User: The target is a HEAT repeat domain-containing protein from a marine sediment metagenome.

Target sequence: MAENKDVEGLIGVLIHNKNKHIVKRAIFALGEIKDKKAVEPLIEVGLKSGLITIRSAAIRALGDIGSNEAVKPLTMLMNDEKEKLNVREEISEVLGKIASEEVVTSLIAALG

Starting minibinder: MSEENKEIIKILKKFIKEFEEEIKKLKKKLKKSSSKSDKEDIKARIIRAEKAIKDLEKVIAIL

Here is the predicted structure of the unmutated complex.
Amino acid sequence: MAENKDVEGLIGVLIHNKNKHIVKRAIFALGEIKDKKAVEPLIEVGLKSGLITIRSAAIRALGDIGSNEAVKPLTMLMNDEKEKLNVREEISEVLGKIASEEVVTSLIAALG
Amino acid sequence: MSEENKEIIKILKKFIKEFEEEIKKLKKKLKKSSSKSDKEDIKARIIRAEKAIKDLEKVIAIL
Repeated sequence: MAENKDVEGLIGVLIHNKNKHIVKRAIFALGEIKDKKAVEPLIEVGLKSGLITIRSAAIRALGDIGSNEAVKPLTMLMNDEKEKLNVREEISEVLGKIASEEVVTSLIAALG
Repeated sequence: MSEENKEIIKILKKFIKEFEEEIKKLKKKLKKSSSKSDKEDIKARIIRAEKAIKDLEKVIAIL
């Protein structure tokens, strides 16, 4: 109950709050919690933000959560975002992190 | 292989090629540079692009 309320509350902040500093802290917290419930809101709201600082925070949070559901949206963002080499490099790093975690998970499953 | 994964791989390979082309340009610029500050910046940019290539190759390997 309290754990679900904490994640849902942070998702609510991401979606509704207009203070970019508060929203960015909520995104950071969602990345730390690693609850997959945050993945879709981070993609649909965080990655689509007009503010580069919010997009960058969402990219990093998705990497921290590590869900392979983020691979396609991040790839599409990199392809659609022509503005900045550093953003493409950041997305590449996060994609590499997700891929590395997927290899570990697959190896653990193979040992079972 | 899924059709979605094929499209993702095409995009990733496109960016690997773009990073490779950027590295070629940066290496040429590095040879022409006489400023120590400029050389350090160019070297850092090369390293970041090389790391990006390695990271994208990891993604392709799992798709």

Advisor: All structures and binding effects described here are computed predictions, not laboratory measurements.

User: The first variant makes the binder replacements S37->V and I62->V, both in helix 2. S37 has no stable target contact, while I62 rests against the target's A99 and E102. What happens?

Advisor: It is predicted to bind more weakly than the starting design, which remains the incumbent, the design each variant is built from and compared with. V37 makes no lasting contact, V62 reaches only A99, and binder E4 loses its salt bridge to target K72. The shorter valine may cover too little surface.

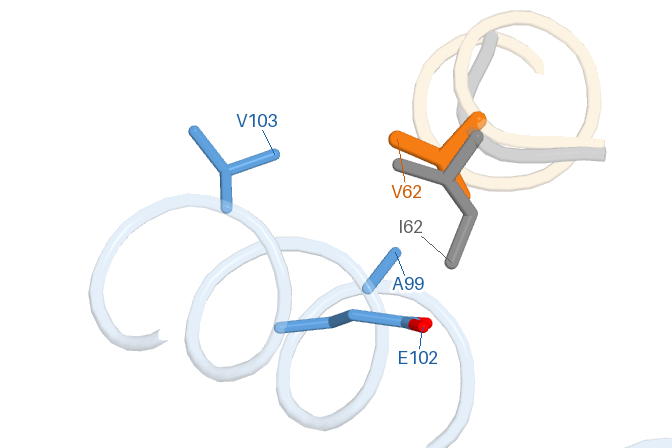
I62->V, with the old side chain gray, the new one orange, and target A99, E102 and V103 blue. In every panel, a dashed line is a polar contact in that particular model; a bond that most other predictions lack is treated as absent in the text.

User: What about I11->F with K51->M? In helix 1, I11 lies against target T75, M76 and N79; in helix 2, K51 grazes target E93.

Advisor: By the model, this variant is far less likely to bind. It has no reliable placement on the target, so new contacts are unknown. Phenylalanine may be too bulky for the space isoleucine fills.

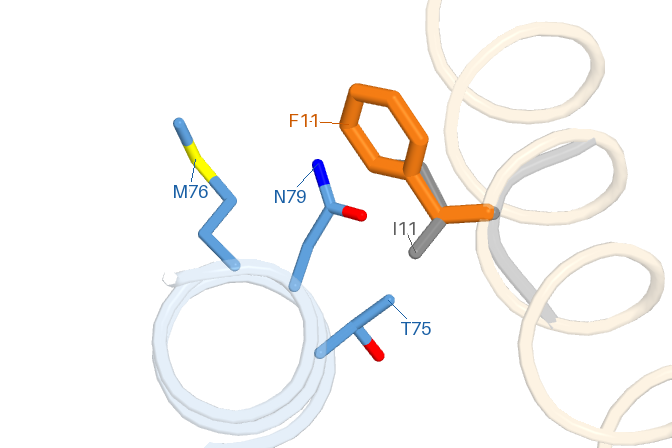
I11->F beside target T75, M76 and N79.

User: And L56->I with I62->R? L56, in helix 2, contacts target M78 and S92, while I62 meets A99 and E102.

Advisor: The pair is predicted to impair binding severely, and no dependable pose emerges. Branching nearer the backbone at 56, or a charge beside the nonpolar A99, could disturb the packing.

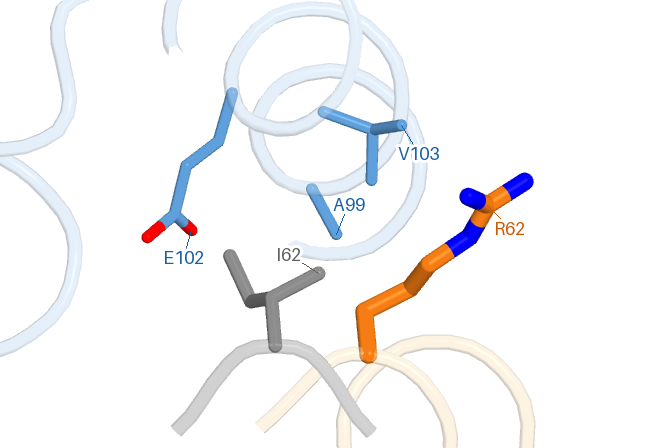
I62->R near target A99, E102 and V103.

User: How do A52->K and D55->I fare? Both are in helix 2, where A52 skims target E89 and S92, and D55 sits against S92, E93 and G96.

Advisor: The variant is predicted to bind much more weakly, with no clear docking position. Lysine may crowd a tight spot, and isoleucine cannot hydrogen bond with the polar side chains nearby.

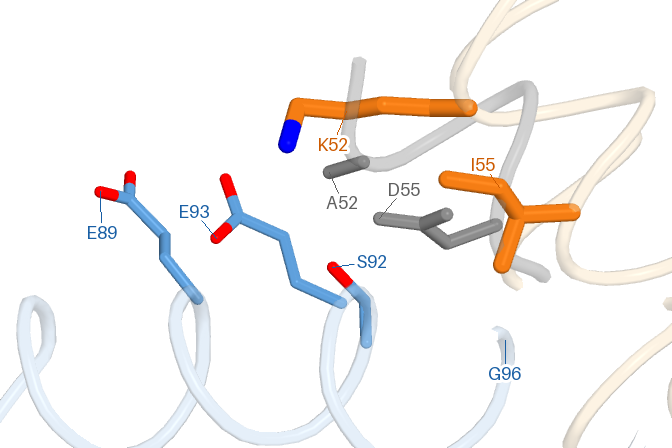
D55->I and A52->K with target E89, S92, E93 and G96.

User: Suppose I11->M accompanies D55->Y, changing the residues that face target T75, M76 and N79, and S92, E93 and G96, respectively?

Advisor: Binding becomes far less likely in the model, which cannot place the binder with confidence. Flexible methionine or the large tyrosine ring might fit poorly.

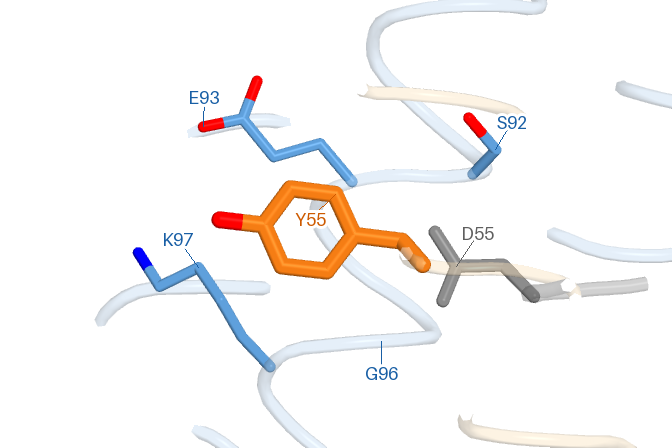
D55->Y among target S92, E93, G96 and K97.

User: What of R48->L and D55->M? R48, in helix 2, forms a salt bridge with target E89, and D55 touches S92, E93 and G96.

Advisor: These replacements are predicted to impair binding greatly, leaving the pose uncertain. Leucine cannot keep the salt bridge, and two nonpolar side chains probably suit this acidic stretch badly.

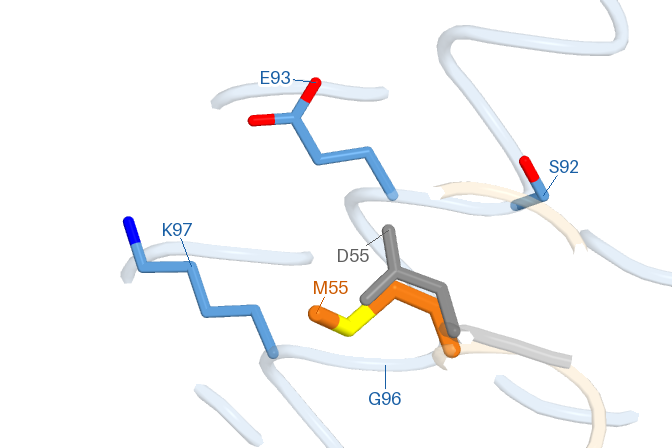
D55->M alongside target S92, E93, G96 and K97.

User: And I8->T with R45->Q? I8, in helix 1, leans on target K72 and T75; R45, in helix 2, has no consistent partner.

Advisor: This variant is predicted to bind more weakly. T8 keeps T75 but loses K72, and Q45 stays unengaged. The smaller, more polar threonine probably covers less of the lysine's hydrocarbon stem.

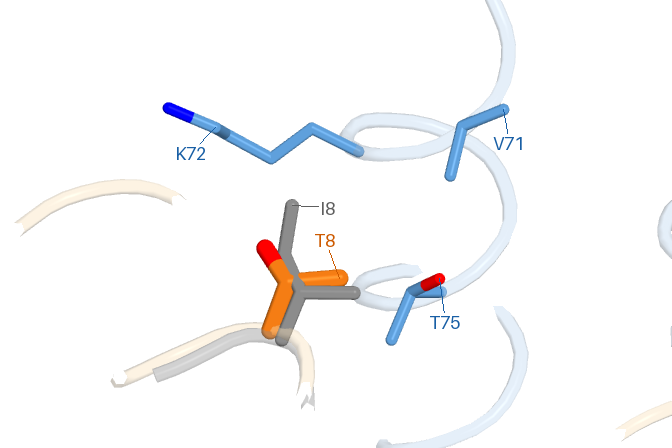
I8->T next to target V71, K72 and T75.

User: What follows from R45->K with A52->G? R45 lacks a stable contact, and A52 just brushes target E89 and S92.

Advisor: The model makes binding much less likely. Neither new residue holds a target contact. Binder I8 gains M76, but I11 loses it, F19 loses L85, and E18 loses its salt bridge to R88. Glycine may loosen helix 2 and shift how both helices sit.

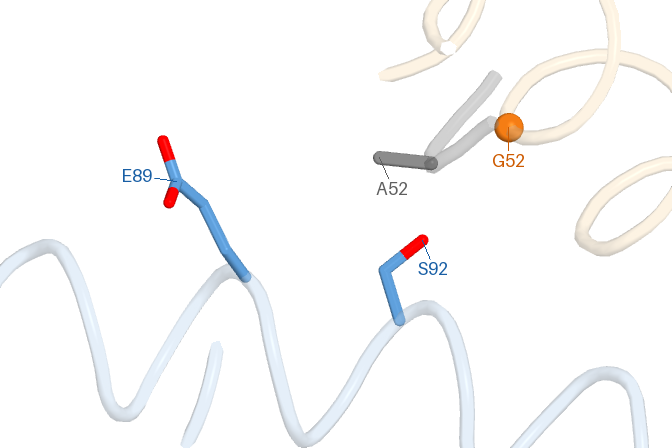
A52->G opposite target E89 and S92.

User: How about L12->S with D55->I? L12, in helix 1, contacts target T75, while D55 meets S92, E93 and G96.

Advisor: Much weaker binding is predicted, without a trustworthy pose. Serine gives up hydrophobic bulk, and isoleucine may again mismatch its polar surroundings.

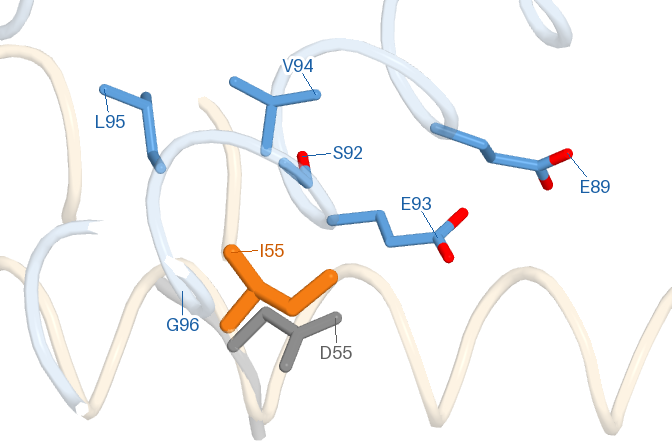
D55->I, with the variant laid onto the earlier design's pose, amid target E89, S92, E93, V94, L95 and G96.

User: What if I8->F joins R48->L? I8 touches target K72 and T75, and R48 pairs with E89.

Advisor: Together they are predicted to impair binding sharply, and the binder's position is unresolved. An oversized ring at 8, the missing charge at 48, or both could be responsible.

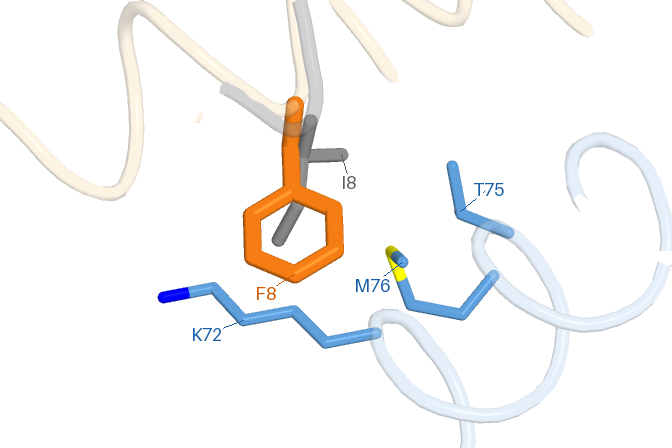
I8->F by target K72, T75 and M76.

User: And R45->Y with D55->Y? R45 has no regular partner, whereas D55 rests on target S92, E93 and G96.

Advisor: This variant is far less likely to bind, by the model, and has no reliable pose. Suspicion falls on position 55, since isoleucine, methionine and tyrosine there all accompany this result, though never as lone replacements. The starting design is still the incumbent.

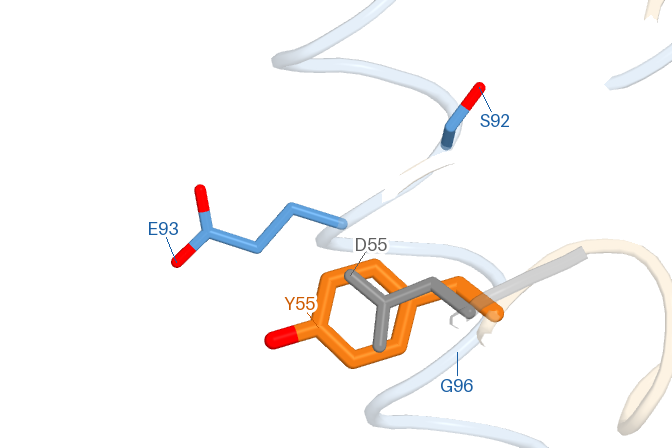
D55->Y facing target S92, E93 and G96.

User: What do F19->L and D55->N do? F19, in helix 1, lies against target L85, R88 and E89, and D55 against S92, E93 and G96.

Advisor: They are predicted to improve binding, and both enter the new incumbent. N55 keeps the aspartate's contacts, while L19 only grazes L85 and E89. Binder F15 now reaches target L85 and leaves N79, which also loses its hydrogen bond to binder K14. The smaller leucine may let F15 settle differently while asparagine preserves size and polarity, but neither can be credited alone.

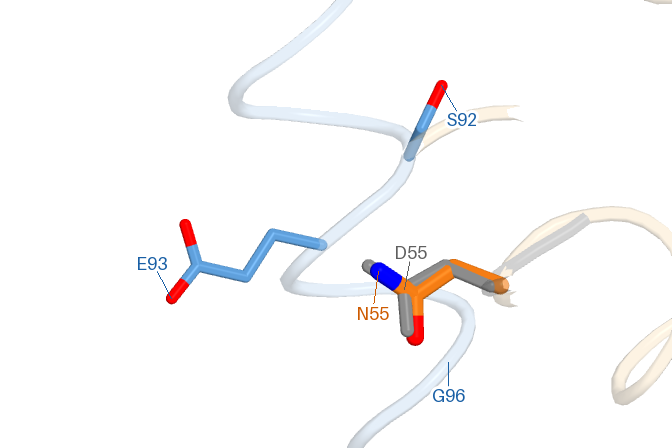
D55->N against target S92, E93 and G96.

User: From there, what about L19->F with A49->L? L19 lightly touches target L85 and E89, and A49, in helix 2, skims E89.

Advisor: The variant is predicted to bind far more weakly. F19 merely brushes L85, L49 presses on E89, and binder R45 forms a salt bridge with E89. Binder K14 and F15 regain N79, and F15 loses L85. The added bulk may displace F15, outweighing the new contacts.

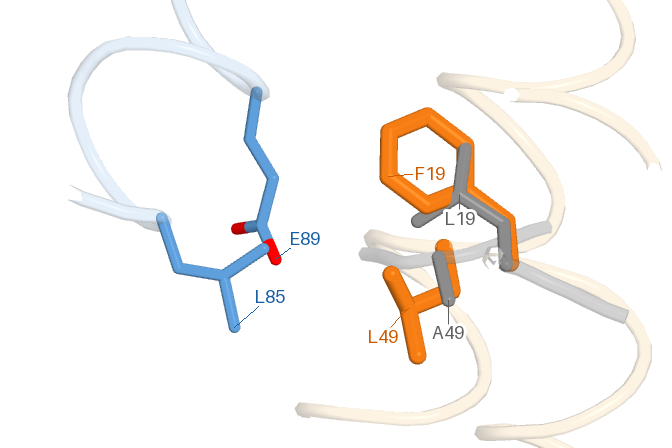
L19->F and A49->L near target L85 and E89.

User: And L19->Y with V59->E? L19 grazes target L85 and E89, while V59, in helix 2, sits on L95.

Advisor: A large impairment of binding is predicted. Y19 makes only glancing contact with M78, R88 and E89, and E59 lies against V71, L95 and A99. Binder I8 gains V71, N55 loses E93, K14 regains N79, and F15 again trades L85 for N79. Placing a charge among nonpolar residues is probably costly, and a ring at 19 may add to the cost.

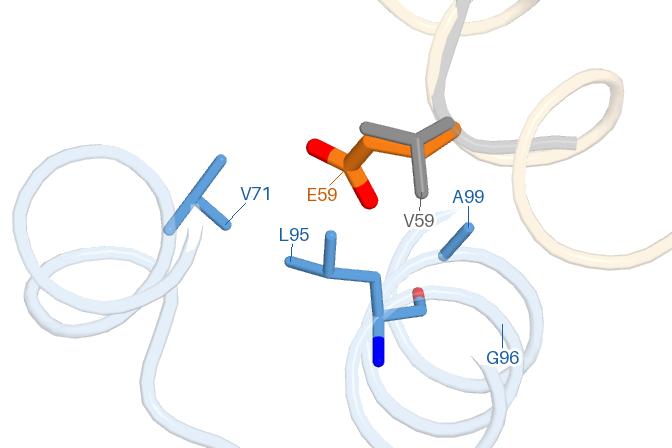
V59->E among target V71, L95, G96 and A99.

User: How does N55->D with K58->F fare? N55 contacts target S92, E93 and G96; K58, in helix 2, scarcely reaches G96, A99 and S100.

Advisor: It is predicted to bind more tightly and becomes the incumbent. D55 touches S92 and E93, and F58 lies across A99 and S100. Binder L12 gains M78 and K14 forms a salt bridge with target E81, although binder E18 nears that same negative charge and I62 loses E102. The ring plausibly covers these small target residues better than lysine does, but its effect is not isolated.

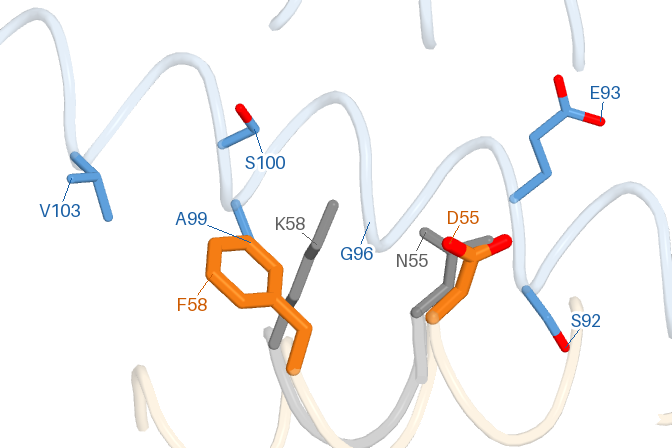
N55->D and K58->F with target S92, E93, G96, A99, S100 and V103.

User: What about E7->D and F15->Y in helix 1? E7 brushes target K72 and M76, and F15 nestles against M78, L85 and R88.

Advisor: By the model, binding is much less likely. D7 has no stable contact, and Y15 keeps M78 and R88 but loses L85. Binder L12 leaves M78, and K14 and E18 both part from E81. The added hydroxyl may be unwelcome in this largely hydrophobic site.

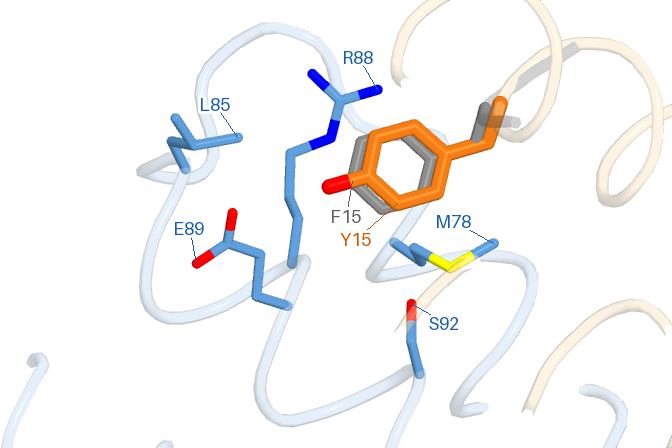
F15->Y beside target M78, L85, R88, E89 and S92.

User: And K14->R with D55->R? K14, in helix 1, has the salt bridge to target E81, and D55 touches S92 and E93.

Advisor: This pair is predicted to impair binding. R55 keeps both contacts and adds a salt bridge to E93, while R14 hydrogen bonds to N79 instead of pairing with E81. The new bridge may not repay the lost one.

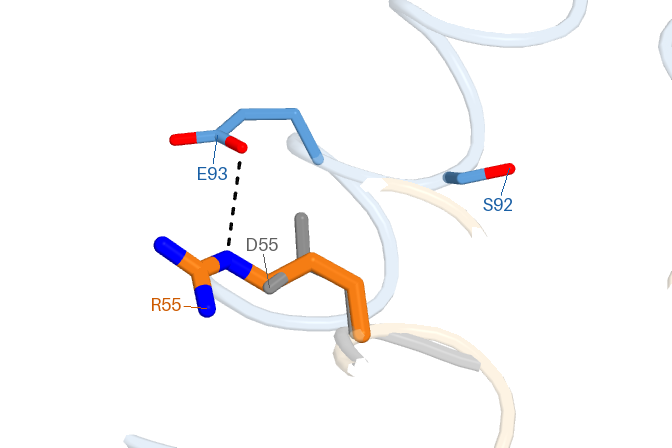
D55->R next to target S92 and E93.

User: What happens with E4->A and E18->Y in helix 1? E4 rests on target K72, and E18 forms a salt bridge with R88 while lying near the like-charged E81.

Advisor: The variant is predicted to bind much more weakly. A4 holds no contact, and Y18 only skims L85. Binder K14 loses E81, L19 loses E89, and E22 loses L85. Pairing with R88 may matter more than relieving repulsion from E81, though the lost K72 contact could contribute.

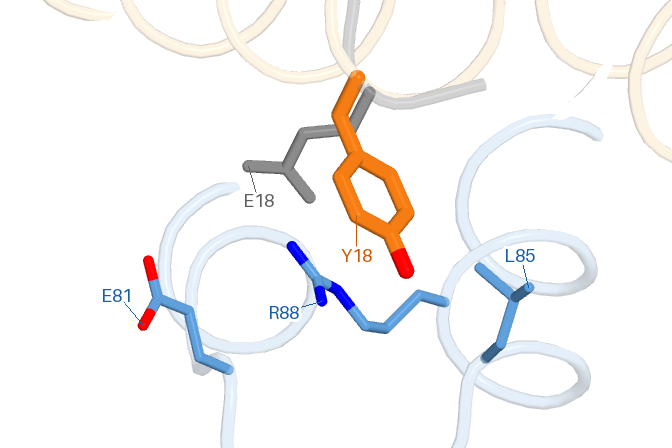
E18->Y near target E81, L85 and R88.

User: Which design is best overall?

Advisor: The incumbent carrying F19->L and K58->F, with aspartate restored at 55, is predicted to bind far more tightly than the start, and its interface is modelled with confidence.

Its sequence: MSEENKEIIKILKKFIKELEEEIKKLKKKLKKSSSKSDKEDIKARIIRAEKAIKDLEFVIAIL

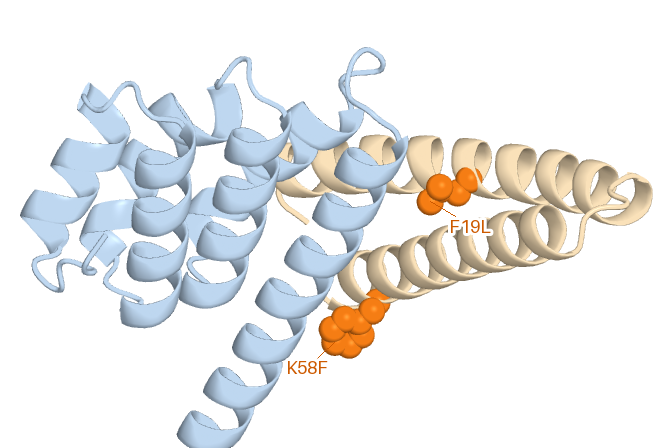
The whole final complex, with the target pale blue, the binder pale orange, and side chains that differ from the start as orange spheres.

User: What does this target want from a binder?

Advisor: The predictions favor a hydrophobic face bordered by matched charges. On helix 1, that means aliphatic I8, I11 and L12 against target T75, M76, M78 and N79, phenylalanine at 15 against M78, L85 and R88, and leucine at 19. Binder K14 and E18 supply opposite charges for target E81 and R88.

On helix 2, they favor alanine at 52, a small polar residue at 55 beside target S92 and E93, and an aromatic ring at 58 over A99 and S100. Aliphatic L56, V59 and I62 cover target M78, L95, A99 and V103.

They disfavor rings at 8, 11, 18 and 19, tyrosine at 15, leucine at 48, glycine or lysine at 52, hydrophobic bulk at 55, and charges at 59 or 62. Because every variant pairs two replacements, each preference at a single position remains an inference.